# Designing a minibinder for an Acetobacter Rap1a-domain protein

The target is a Rap1a immunity protein domain-containing protein from Acetobacter, possibly represented here by just one domain.

Target sequence: MKRLALFCLTGALASPLADPTLFHEQARAQRITPMQTDSFARICSRPTGHSLCDAYLSGLADGATLSKLNSNAAGDTGAVAAFCVPVSETTASIRDKVLIWLKAHTDALSHPVGESIFKALHDTYPCGAKP

Starting binder, 78 residues: MLSFKEVMEEMEKVLGKDDERLKLLNKKLEKFRKENKTSDDNEVLIEFLIFYVEGMFYGLGDMDKFEELYERLKKKLK

Predicted starting complex, target first:
Amino acid sequence: MKRLALFCLTGALASPLADPTLFHEQARAQRITPMQTDSFARICSRPTGHSLCDAYLSGLADGATLSKLNSNAAGDTGAVAAFCVPVSETTASIRDKVLIWLKAHTDALSHPVGESIFKALHDTYPCGAKP
Amino acid sequence: MLSFKEVMEEMEKVLGKDDERLKLLNKKLEKFRKENKTSDDNEVLIEFLIFYVEGMFYGLGDMDKFEELYERLKKKLK
């Protein structure tokens, strides 16, 4: 619990990200932009957007996995994974469950997508007995 | 606009050619091309790459590298 909170919250998401507001301004009207959660939800809801939706979800999961491996190598072997997706899970199921989470948390729709999806995965795929 | 090759070149400059994140990205892109043979359009591949990379850097918590990549790509768009 303590390592997870430190692991997830120690300035990586709130401060050194160069402020999501600043990044949003830089990326305004460009093809490469930080995504808002409502835009992500619309993309994920359409069959034509499924491959892009799955790309983001795969990236987030892969990045979180690499981050945990990096923490272990740096000597923090007590680090807890942010979420634990079963090997039997499918990308379509993950996408559908994330959409369900977003419908239940409409206050997240105006937030940056990374914050919302990370929390959705954390809530949907808890690590039970500490992986 | 940006070609797939141009984006991958900038990724390599930011990450280094032996970086595990770059290796993982290449594996995912190979799989994507195989599964989406009708997705030969560079714009579709570039959109996939951008979505994956945005998620990846957020999951890593390494937004300094993400910002560096974005600045490089913006320069090439000009």

The site centres on the target's helical stretch from S51 to N70, flanked by its I32–M35 loop and helical V113–F118 segment. The binder lays its third helix across this surface, with its second and fourth alongside. Every structure and binding outcome here is computed, and none is measured.

Each round mutates the reference, the best binder so far, and is judged against it.

## The flanking helices and the central contact

Problem 1. Is V44L/K74Y expected to increase affinity for the target?

Solution. Yes, an increase is expected, and this becomes the reference. In the binder's fourth helix, K74 has no lasting contact, whereas Y74 rests against target I32, plausibly covering that hydrophobic side chain with its ring. Binder position 44 makes no stable contact either way. The pose also moves, and neither mutation can take sole credit.

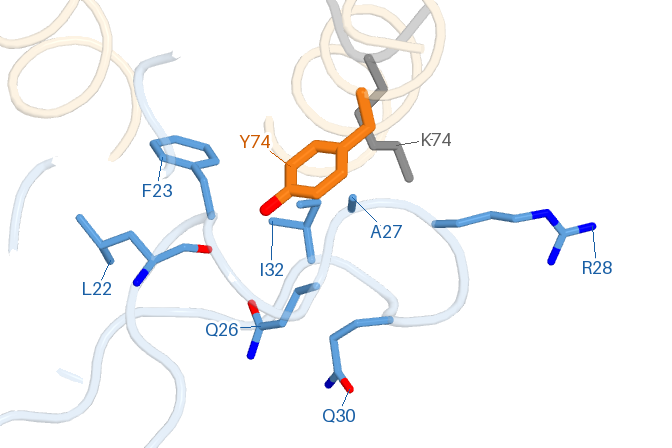
K74Y near target R28, Q30 and I32, with the old side chain gray, the new one orange and target residues blue. Here and below, any dashes link polar atoms that lie close in one sampled model; a bond that most other predictions lack is treated as absent in the text.

Problem 2. Does L24V/Y74M improve predicted binding?

Solution. No, it is a predicted regression. In the binder's second helix, V24 keeps leucine's contacts with target D62 and L66. Binder M74 leaves target I32 and only grazes target R28, while binder Y58 loses target L60. Reduced hydrophobic packing may be responsible, but either mutation could cause it.

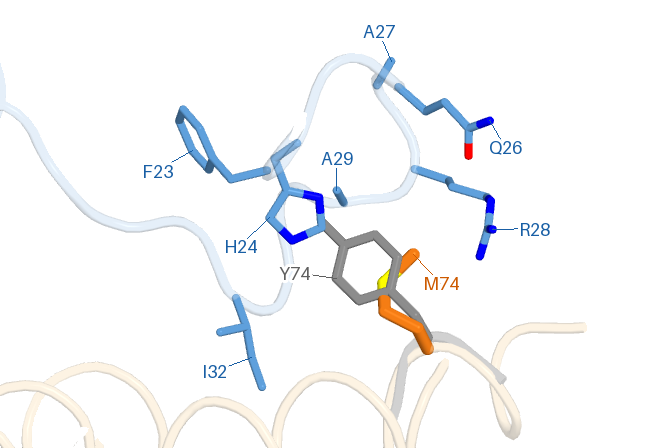
Y74M near target F23, R28 and I32.

Problem 3. Does E20I/M56L do anything to modelled binding?

Solution. Not really; it comes out about neutral, so the reference stays. Binder I20 reaches target L66, which the glutamate does not steadily do. In the third helix, binder L56 keeps the backbone hydrogen bond and packing with target G59 and adds target D62. Binder L60, however, loses target S67. Extra contacts need not add up to a gain.

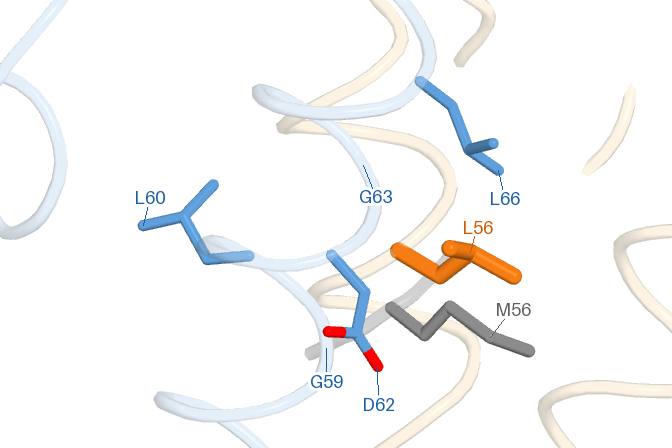
M56L beside target G59, D62 and L66.

Problem 4. With L24V/L77G/K78D, is predicted binding increased, decreased or unchanged?

Solution. Decreased, by prediction. Binder V24 again touches target D62 and L66, and binder positions 77 and 78 have no steady partner before or after. Yet the pose moves and binder Y74 loses target I32. Glycine may loosen the end of the fourth helix, though L24V, shared with round 2, is also suspect.

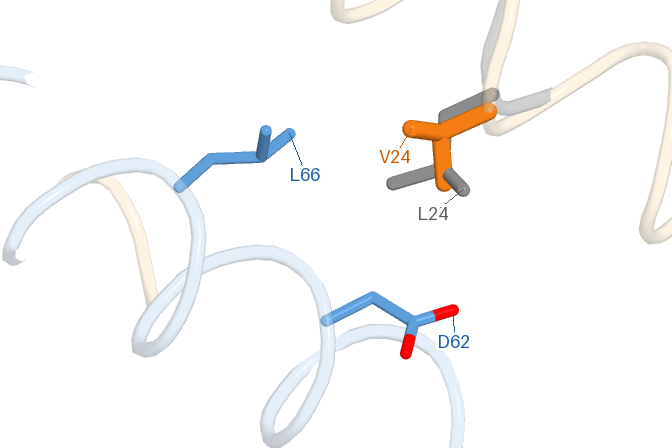
L24V beside target D62 and L66.

Problem 5. How does E47A/Y74M/K76R change predicted affinity?

Solution. It probably raises it, giving a new reference. Binder A47 packs against target L52 as the glutamate does, but without placing a charge beside a hydrophobic residue, which may help. Binder M74 trades target I32 for a brush with target Q30, and position 76 stays out of contact. The pose adjusts, and binder Y58 loses target E115. We cannot divide the credit, but tyrosine at binder position 74 is evidently dispensable.

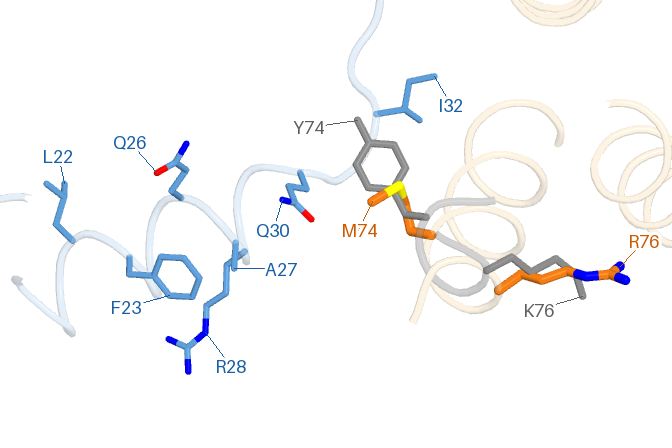
Y74M and K76R near target R28, Q30 and I32.

## Along the binder's third helix

Problem 6. Is there any predicted benefit from A47S/E54A/M56L?

Solution. None; it is a predicted liability. Binder S47 still meets target L52, and binder L56 again adds target D62. Binder A54 keeps contact with target Y56 but cannot make glutamate's hydrogen bond to the backbone of target M35. That loss is a plausible cause, although the pose moves and serine is also less favorable in a helix than alanine.

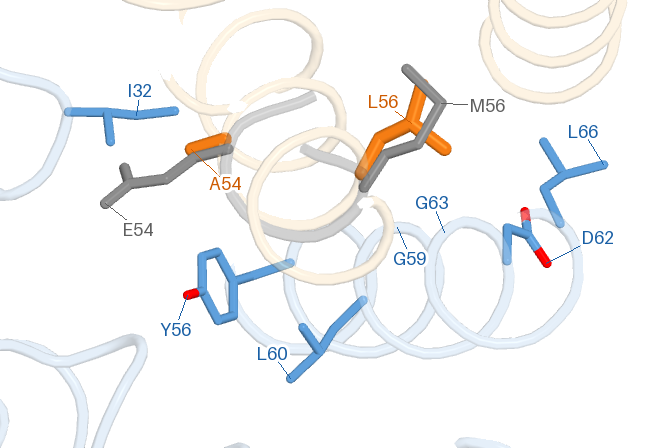
M56L and E54A near target Y56, G59 and D62.

Problem 7. Is L29V/G59A expected to increase affinity?

Solution. No; essentially no change is expected, and neither mutation is kept. Binder G59 only skims target L60, G63, A64 and S67, whereas A59 packs against target L60 and G63 in a shifted pose. Binder position 29, in the second helix, has no steady target contact with either side chain.

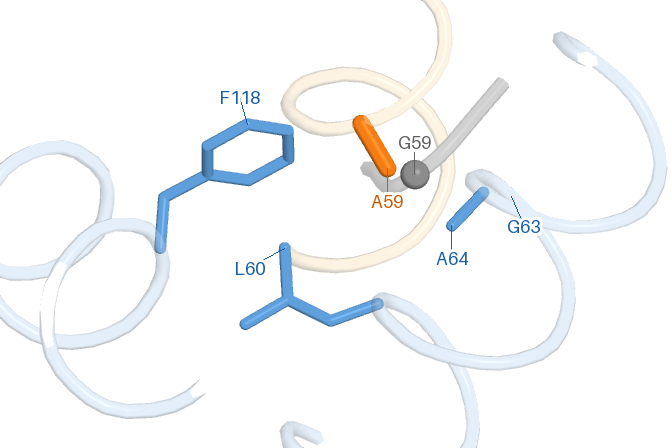
G59A facing target L60, G63 and A64.

Problem 8. Does G59A by itself improve predicted binding?

Solution. Yes, it is a predicted improvement and becomes the reference. With some movement of the pose, binder A59 settles against target L60, G63 and A64. Its methyl group probably fills space over the target's glycine, and alanine also favors a helix. L29V therefore seems to mask this benefit in round 7, perhaps through the binder's internal packing.

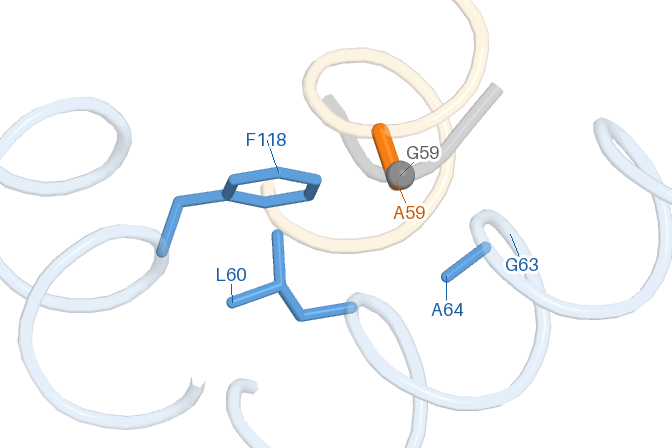
G59A with target L60, G63, A64 and F118.

Problem 9. Does E54F do anything to modelled binding?

Solution. Yes, it is predicted to weaken it. Binder F54 keeps target Y56 and reaches target V113, but gives up both the packing and the backbone hydrogen bond with target M35. The pose shifts, and binder A59 loses target A64. Together with round 6, this suggests that the hydrogen bond is worth more here than added hydrophobic surface.

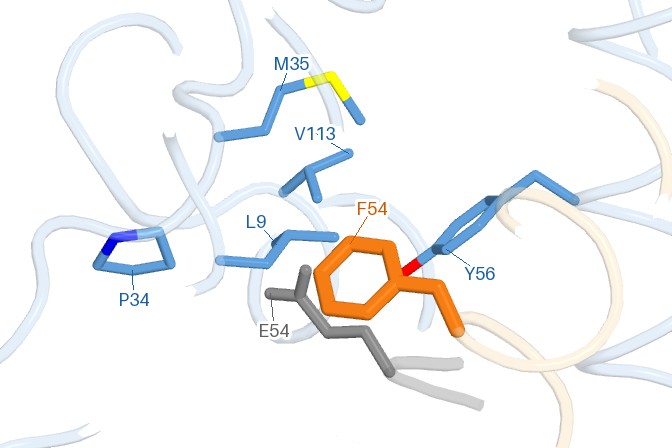
E54F among target M35, Y56 and V113.

Problem 10. With F48Y/F57M, is predicted binding increased, decreased or unchanged?

Solution. Sharply decreased, with no reliable pose predicted. In the reference, binder F48 lies on target A55, and binder F57 has no steady target contact. A hydroxyl may fit poorly at the first position, or methionine may disturb the binder's fold at the second. Without a trustworthy structure, contacts cannot decide.

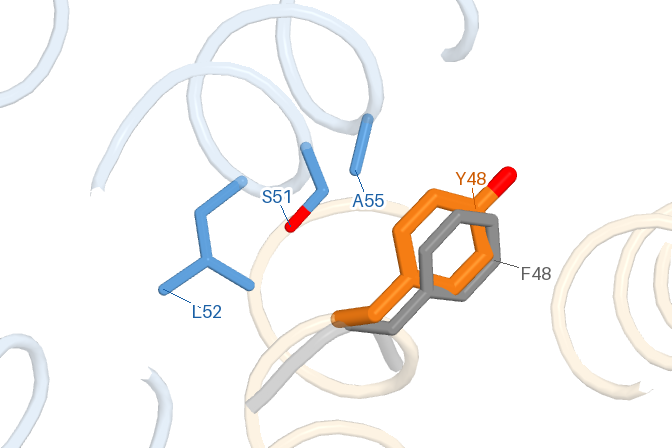
F48Y laid onto the reference pose, near target S51, L52 and A55.

## The start of the third helix and its neighbors

Problem 11. How does E43P change predicted affinity?

Solution. It probably lowers it. Binder E43 only brushes target A5, and P43 has no lasting contact. Binder L44 gains packing on target L52, but binder Y70 loses target I32. Proline's constrained backbone may alter how the helix begins, with effects reaching across the interface.

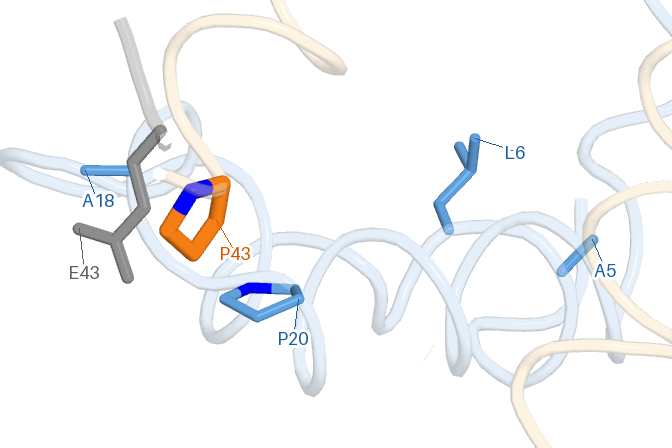
E43P near target A5 and L6.

Problem 12. Is there any predicted benefit from E43P/F48Y/M56L?

Solution. None; the predicted loss is large, and the binder sits in a different pose. Binder Y48 leaves target A55 for target S58 and G59, hydrogen bonding to target D62. Binder L56 moves to target G63 and S67, losing the backbone bond to target G59, while binder P43 grazes target L9 instead of A5. Both F48Y variants fare very badly, which casts suspicion on the hydroxyl without isolating it.

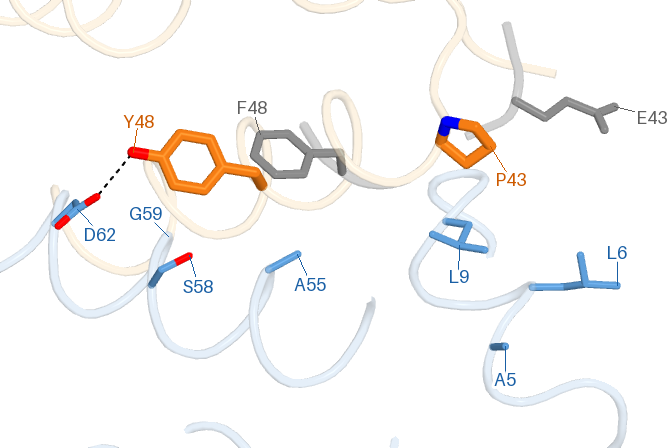
F48Y and E43P with target L9, A55, S58 and D62.

Problem 13. Is R21Y/E43D expected to increase affinity?

Solution. No; a decrease is expected. In the binder's second helix, Y21 packs on target L66, which arginine hardly reaches, while binder D43 loses the faint contact with target A5. In the shifted pose, binder L24 gains target D62 and binder Y70 gains target L4, but binder K28 loses its hydrogen bond to target S58. That bond may outweigh the new packing.

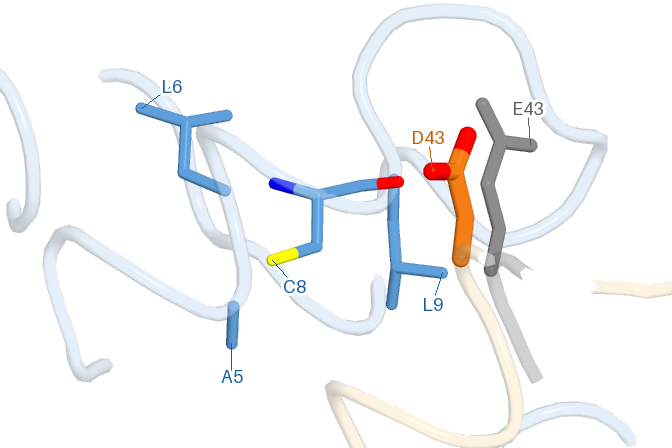
E43D near target A5, L6 and L9.

Problem 14. Does L44A/F48L/E71P improve predicted binding?

Solution. No, it is a large predicted regression. Binder L48 touches target S51 and L52 as well as A55, and binder A44 swaps light contact with target S51 and L52 for packing on target F23. As the pose moves, binder F32 reaches target A55, but binder A47 loses target L52 and binder Y70 loses target I32. Binder position 71 has no steady contact either way, yet proline there could disrupt the fourth helix. Losing the ring at binder position 48 may also contribute.

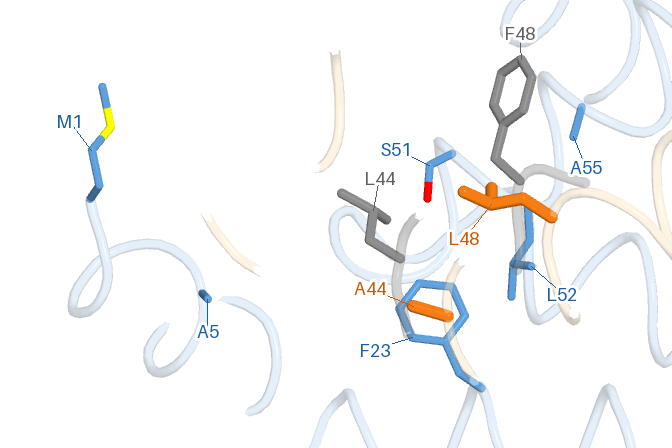
F48L and L44A near target F23, S51, L52 and A55.

## The target's central helix and its margins

Problem 15. Does R21Y alone do anything to modelled binding?

Solution. Yes, it is predicted to weaken it. Binder Y21 packs against target L66 and hydrogen bonds to target N70, and binder L24 gains target D62. But, as in round 13, binder K28 loses its bond to target S58. The repeat suggests that tyrosine gains its contacts at the expense of a more useful one.

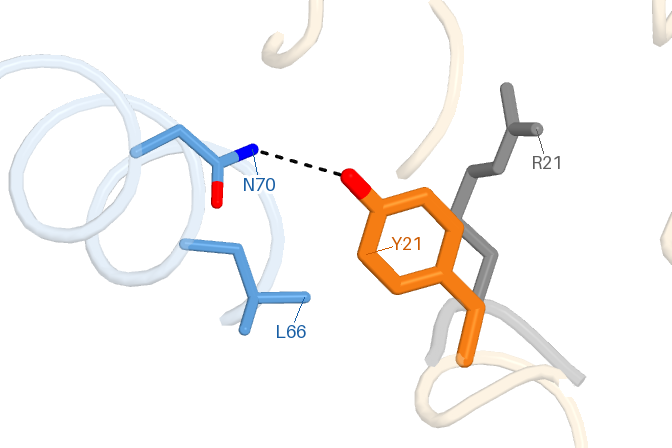
R21Y beside target L66 and N70.

Problem 16. With S3T/D18N/M56L, is predicted binding increased, decreased or unchanged?

Solution. About unchanged in the model, so the reference stands. Binder loop positions 3 and 18 have no steady target contact before or after. Binder L56 keeps the bond to target G59 and adds target D62, while binder A59 loses target A64. Leucine seems tolerated, as in round 3, perhaps because this hydrogen bond uses the backbone rather than the side chain.

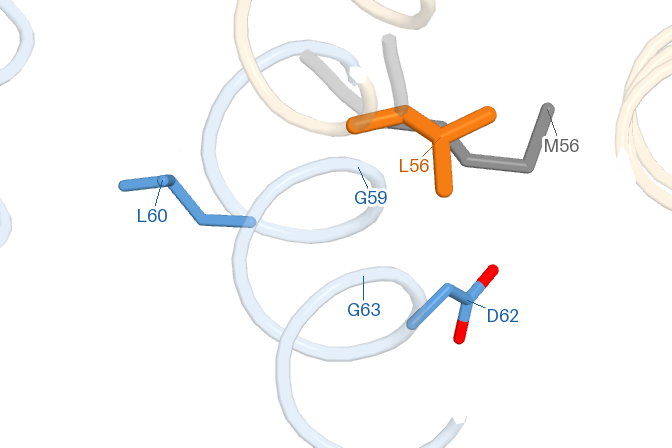
M56L beside target G59, D62 and G63.

Problem 17. How does L44I/Y58S/E67T change predicted affinity?

Solution. It probably lowers it. Binder Y58 packs against target L60, G114, E115 and F118, whereas serine merely skims target Y56, L60 and G114. Binder I44 loses the light contact with target S51 and L52, and binder T67 keeps glutamate's contact with target I32. The missing ring is the likeliest cause, though it is not tested alone.

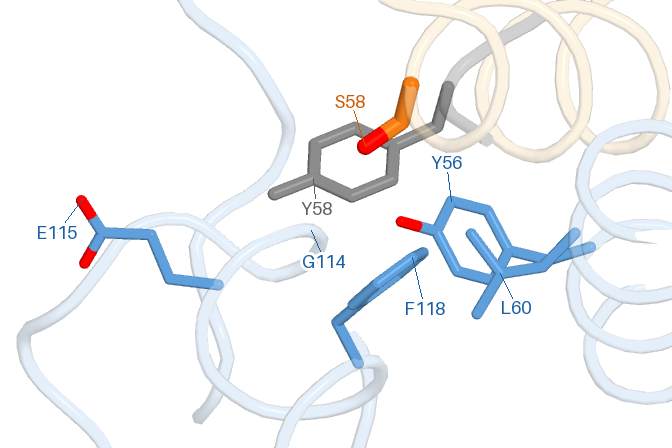
Y58S near target L60, G114, E115 and F118.

## The whole interface

The best design comes from round 8 and carries V44L/E47A/G59A/K74M/K76R. Its interface is confidently modelled, and it is predicted to bind far better than the starting design.

Final sequence: MLSFKEVMEEMEKVLGKDDERLKLLNKKLEKFRKENKTSDDNELLIAFLIFYVEGMFYALGDMDKFEELYERLMKRLK

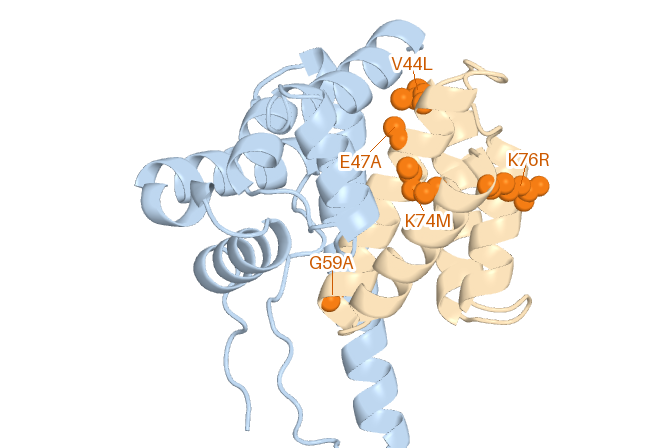
The final complex, with the target pale blue, the binder pale orange and side chains that differ from the start as orange spheres.

What does this target want? The predictions favor a third helix with aromatics in place: binder F48 on target A55, and binder Y58 against target L60 and F118. Binder F51, against target M35, I43, L52 and Y56, and binder Y52, hydrogen bonded to target D62, also look central, though neither is varied. Alanine is favored at binder position 59, over target G63, and less certainly at 47, beside target L52. Binder position 56 appears to accept methionine or leucine.

Among polar contacts, the predictions favor binder E54 bonding to the target's M35 backbone, and binder K28 engaging target S58 and D62. In the fourth helix, binder F66, E67 and Y70 cover target I32.

They disfavor F54, Y21 and P43 in the binder, each tested alone. Evidence from combined mutations also warns against replacing binder F48, shrinking binder L24 or Y58, and putting proline or glycine in the fourth helix.